# Side-chain replacements in a nanobody against an acetyltransferase domain

The target is an N-acetyltransferase domain-containing protein from Actinomycetes, possibly a single domain of it.

Target sequence: MHRQGHRFRCVAAVVDMATHALGLHRIQAATLVHNAASQTVLKRSGFERIGVAPSYLQIAGEWQDHVLFQRILF

Starting nanobody: QVQLVESGGGSVQAGGSLRLSCAASGVILGELRLGWFRQAPGKQREFVAAIWWSSGTTYYADSVKGRFTITRDNAKNTMYLQMDSLKPEDTAVYYCNADIPVGDIPIRLYWGQGTQVTVSS

Modelled complex:
Amino acid sequence: MHRQGHRFRCVAAVVDMATHALGLHRIQAATLVHNAASQTVLKRSGFERIGVAPSYLQIAGEWQDHVLFQRILF
Amino acid sequence: QVQLVESGGGSVQAGGSLRLSCAASGVILGELRLGWFRQAPGKQREFVAAIWWSSGTTYYADSVKGRFTITRDNAKNTMYLQMDSLKPEDTAVYYCNADIPVGDIPIRLYWGQGTQVTVSS
């Protein structure tokens, strides 16, 4: 099974739960700027890119830039 | 309606302690990860600590390890952040959050309104 396909289905399940079980209007996510696979999963899952957060989180001793995404559910 | 409500913020002198609470209502927490983030004036919101609700497994930012302790009380649907040995750089608005991670992608579902912590030197 393709690893991106698995994550896509998991994100789709979370979106469905957030929309239908929880009734949320908006959800968000962030991922590293160089992590193209995660960005692709989010884009295919209907998230829209809303910006870049420079030096957003410290990972392995280095402050890392993140791409911020959101999904408006209804 | 789901709500996360933070409380327990305040002003303390450096070296002091505070305990923050995040009370959840309208949501079953069992499959969620709850966390604390903070935002100082002019800075971006940063991760502080998180706890998996079901397992109790915890994670901490390096800047707070050994000083802060996150716990949860299942019966009260409440997460806590015990903050010891506070420093002026801990001054911020503290937010609780609930998310579901998918691999390395946290899907953030809920945010509280925040509680102010001020640490004077």

The target site spans helices (including R7, V11, V14, M17, L22 and S38), strands (I27 to L32, Y56, L57 and W63) and loop residues such as L24 and N35. Numbering is sequential along each chain and follows no antibody scheme.

All structures and binding effects here are computed, not measured. Each mutant is made from, and compared with, the baseline: the best design so far.

## P106W and Y110F

Q: How do P106W and Y110F, in the binder's CDR3, affect predicted binding?

A: It is improved, and this mutant becomes the baseline. P106 only grazes the target strand, whereas W106 forms a backbone hydrogen bond with target A30 and rests against L57. F110 keeps tyrosine's contacts with target L22 and L24. Strand pairing may explain the gain, since proline lacks a backbone NH, but neither replacement is tested alone.

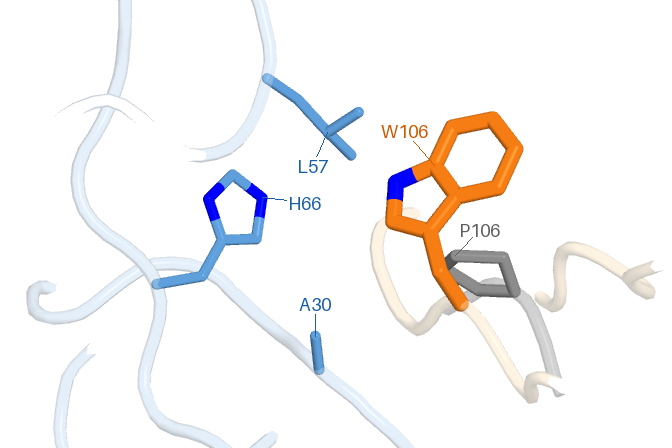
P106W beside target A30, L57 and H66, with the old side chain gray, the new one orange and target residues blue. Dashes in these pictures mark polar contacts in a single prediction; the text follows the consensus of the predictions, so the two can differ.

## I100P, V102T and R108L

Q: What follows from combining I100P, V102T and R108L in CDR3?

A: The combination is computed to be strongly unfavorable and is dropped. In the baseline, I100 touches target V14, V102 meets target R7, C10 and V11, and R108 hydrogen-bonds to target Q28 and Y56. The mutant cannot be placed reliably, so the cause is unresolved.

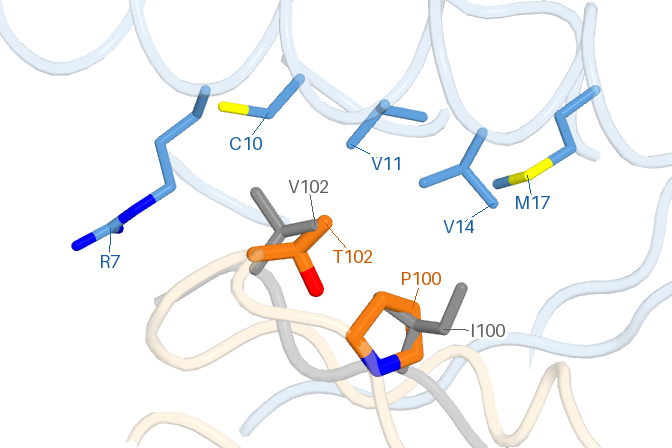
V102T and I100P near target R7, C10, V11, V14 and M17.

## I105K

Q: What does adding a charge through I105K in CDR3 do?

A: Predicted binding is essentially unchanged, and I105 stays. Lysine keeps isoleucine's contacts with target S38, V41 and L42, reaches V11 and hydrogen-bonds to S38. Its long hydrocarbon stem plausibly substitutes for isoleucine. Meanwhile, target R7 switches its salt bridge from binder D104 to E31.

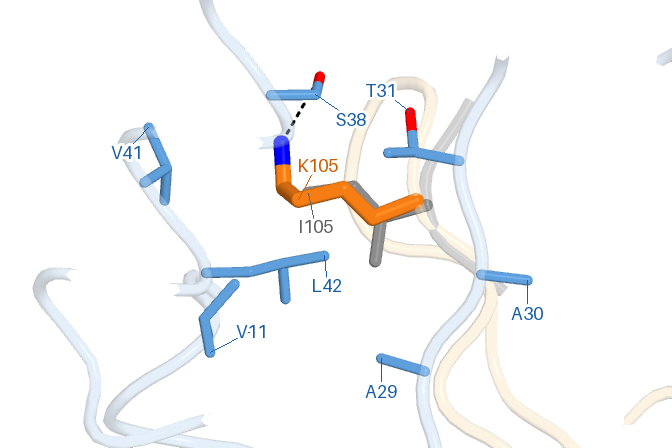
I105K among target V11, S38, V41 and L42.

## L109K

Q: How does L109K, further along CDR3, fare?

A: It is predicted to be highly deleterious, so L109 stays. Leucine lies against target L24, and the mutant has no dependable binding geometry. This nonpolar patch probably accommodates a charge poorly.

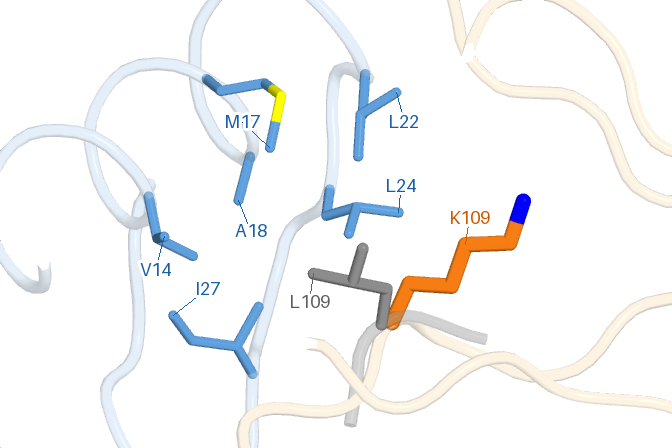
L109K near target L22, L24 and I27.

## L29P

Q: What is the effect of L29P in CDR1?

A: The mutant scores above the baseline and replaces it. L29 has no persistent target contact, but proline settles against target M17 and L22, and binder V2 gains a backbone hydrogen bond to that same L22. Proline may shape CDR1 to fit this hydrophobic surface.

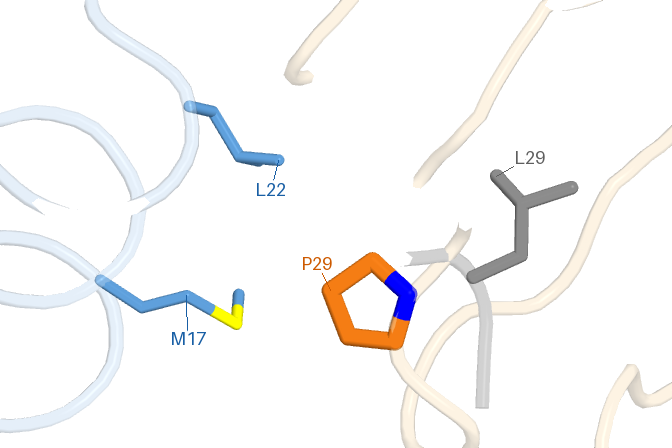
L29P beside target M17 and L22, with the old binder superposed on the new pose.

## F110D

Q: How does F110D in CDR3 compare?

A: Predicted binding is reduced, and F110 stays. Aspartate gives up the ring's contact with target L24, while CDR1 loses contacts with target M17 and L22. A small charged group seems ill suited to covering these nonpolar residues.

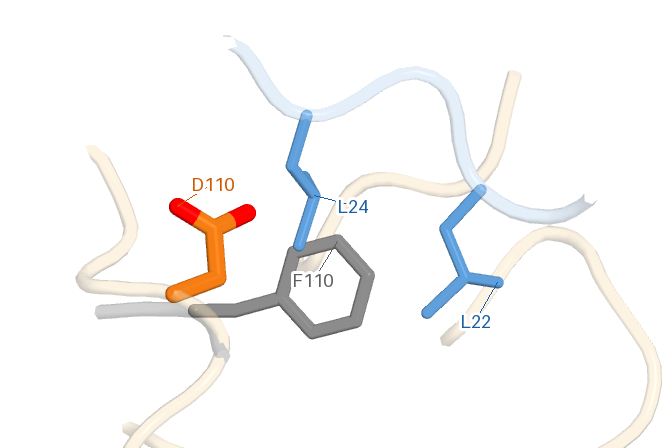
F110D beside target L22 and L24.

## R108P

Q: What happens with R108P in CDR3?

A: It is computed to be favorable and is carried forward. Arginine's hydrogen bonds to target Y56 and the Q28 backbone disappear, and proline merely brushes Q28. However, binder D104 gains a hydrogen bond to the backbone of target L32. A stiffer loop may seat D104 well enough to outweigh the losses.

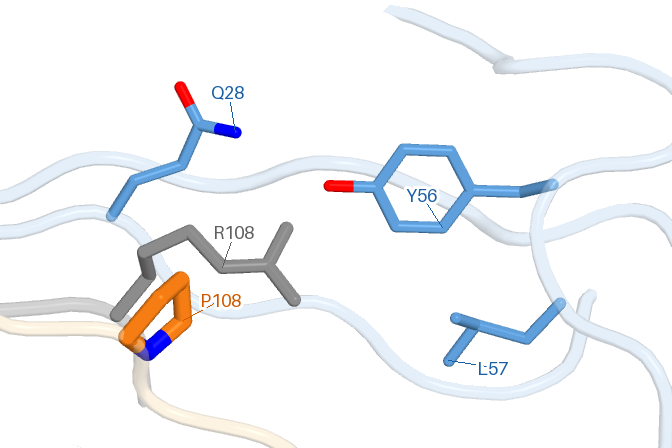
R108P near target Q28, Y56 and L57.

## I100L, W106T and F110Y

Q: Where do I100L, W106T and F110Y in CDR3 leave the design?

A: It scores far below the baseline, which stands. L100 adds target M17 to the V14 contact, and Y110 still covers target L22 and L24. T106 keeps the backbone bond to target A30 but loses Y56 and L57. That missing packing is a likely cause, though this mutant does not isolate it.

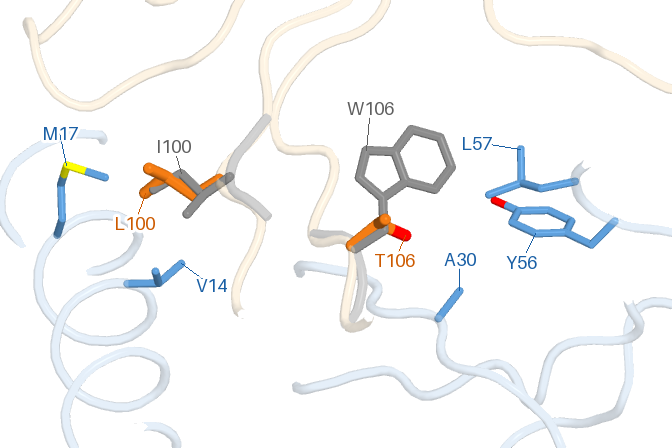
W106T and I100L with target V14, M17, A30, Y56 and L57.

## Y59T, I100R and P101Y

Q: What comes of Y59T in CDR2 with I100R and P101Y in CDR3?

A: Together they are predicted to be beneficial, and all enter the baseline. Binder position 59 still lacks a lasting target contact, R100 touches target V14 as isoleucine does, and Y101 skims target L57 where proline has no stable partner. These small differences do not explain the gain.

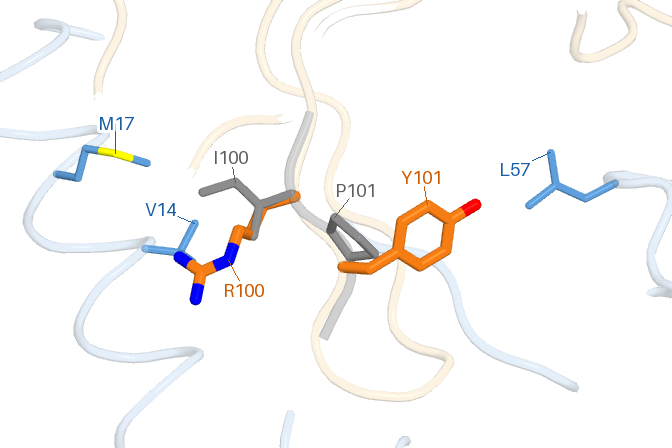
I100R and P101Y near target V14, M17 and L57.

## D104N, I105M and I107Q

Q: How does the design respond to D104N, I105M and I107Q in CDR3?

A: Predicted binding is sharply reduced, and none is kept. In the baseline, D104 forms a salt bridge with target R7, I105 lies against target S38, V41 and L42, and I107 meets target V14. Losing a charge or hydrophobic packing could matter, but no trustworthy complex emerges to show which.

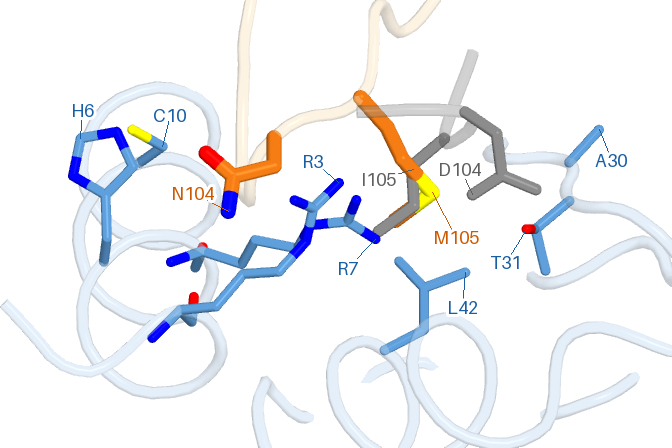
I105M and D104N near target R7, T31 and L42, with the mutant overlaid on the baseline pose.

## W106P and F110Y

Q: What if W106P and F110Y restore these starting residues?

A: The reversal is computed to be very unfavorable and is discarded. The mutant's placement is uncertain. Tyrosine fits against target L22 and L24 in earlier designs, so suspicion falls on proline, which lacks both an NH for target A30 and an aromatic surface for Y56 and L57.

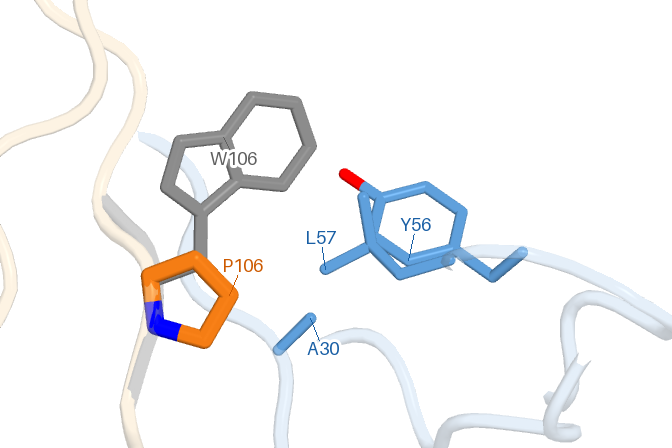
W106P beside target A30, Y56 and L57.

## P29W, W106I and P108Q

Q: How do P29W in CDR1 and W106I and P108Q in CDR3 fare together?

A: This mutant scores far below the baseline and is set aside. W29 retains contact with target M17 and L22, and Q108 adds hydrogen bonds to target Q28 and Y56. I106 still pairs with target A30 but loses Y56 and L57. The added bonds apparently cannot offset lost packing or proline rigidity.

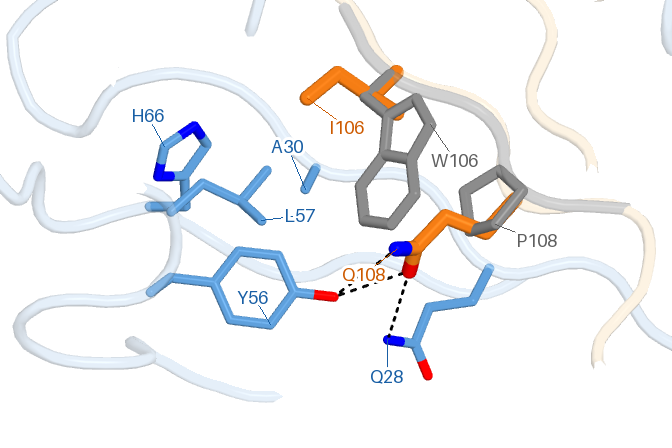
W106I and P108Q with target Q28, A30, Y56 and L57.

## D104I

Q: What does D104I in CDR3 do?

A: It is predicted to be severely deleterious, so D104 stays. Besides pairing with target R7, aspartate hydrogen-bonds to target T31, N35, S38 and the L32 backbone. Isoleucine's side chain can make no such bonds, which may be why no convincing complex is found.

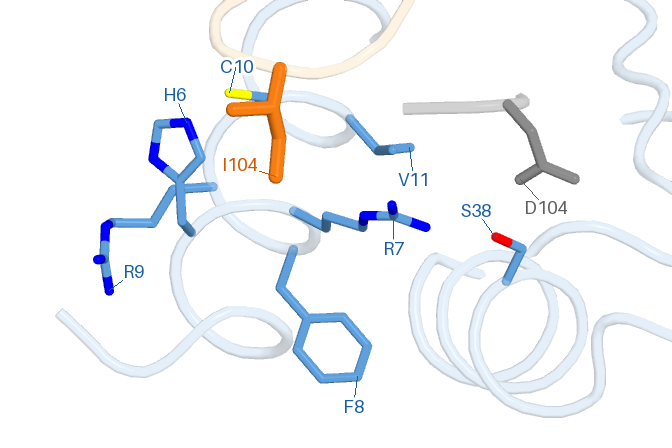
D104I near target R7, C10, V11 and S38, with the mutant overlaid on the baseline pose.

## T57K

Q: What is the effect of T57K in CDR2?

A: It is predicted to be about neutral, and T57 stays. Neither residue engages the target consistently, so the added charge probably has little to act on.

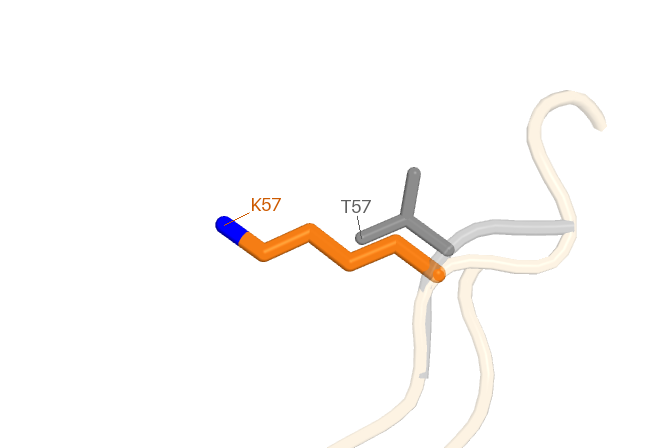
T57K, with no target residue near enough to draw.

## D104Q

Q: How does D104Q in CDR3 compare?

A: Predicted binding is reduced, and the baseline holds. Q104 hydrogen-bonds to target T31 and N35 but loses the R7 salt bridge and the bonds to target S38 and L32. Polarity alone seems only a partial substitute for a short, charged side chain.

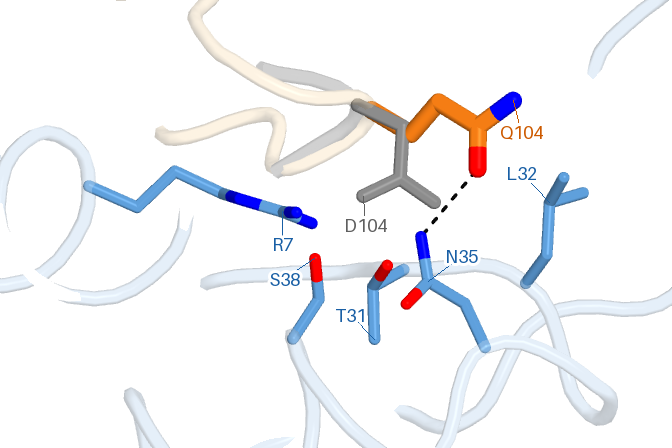
D104Q among target R7, T31, L32, N35 and S38.

## W106T

Q: What does W106T in CDR3 do on its own?

A: It is computed to be strongly unfavorable, so W106 stays. The backbone bond to target A30 survives, but packing against target Y56 and L57 goes, and binder Q44 loses target S55 and W63. Tryptophan's broad ring therefore appears to matter beyond strand pairing.

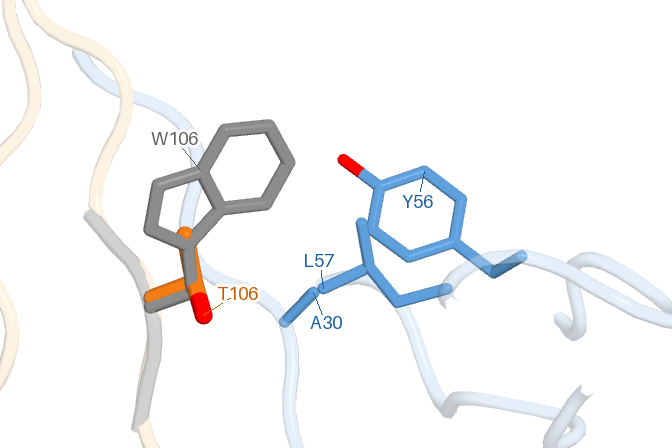
W106T beside target A30, Y56 and L57.

## The final design and what the target wants

The best design carries L29P, Y59T, I100R, P101Y, P106W, R108P and Y110F, and its predicted binding is greatly improved over the start.

Final sequence: QVQLVESGGGSVQAGGSLRLSCAASGVIPGELRLGWFRQAPGKQREFVAAIWWSSGTTTYADSVKGRFTITRDNAKNTMYLQMDSLKPEDTAVYYCNADRYVGDIWIPLFWGQGTQVTVSS

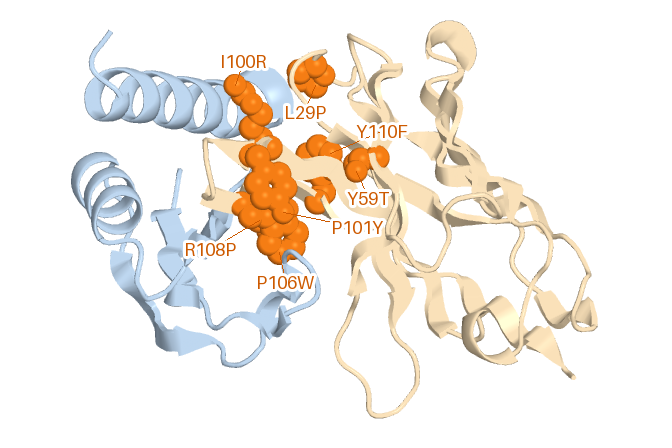
The final complex, with the target pale blue, the binder pale orange and side chains that differ from the start as orange spheres.

The predictions favor an interface carried by CDR3, with aspartate at 104 for the polar cluster around target R7, and tryptophan at 106 to pair with target A30 and cover Y56 and L57. They also favor nonpolar residues at binder 109 and 110 over target L22, L24 and I27, and prolines at binder 29 and 108, perhaps for loop shape.

Binder V102 and I107 supply helix packing, though neither is tested alone, while positions 100 and 105 accept long, positively charged side chains. The predictions argue against removing the charge at 104, shrinking 106, or placing lysine at 109 or aspartate at 110.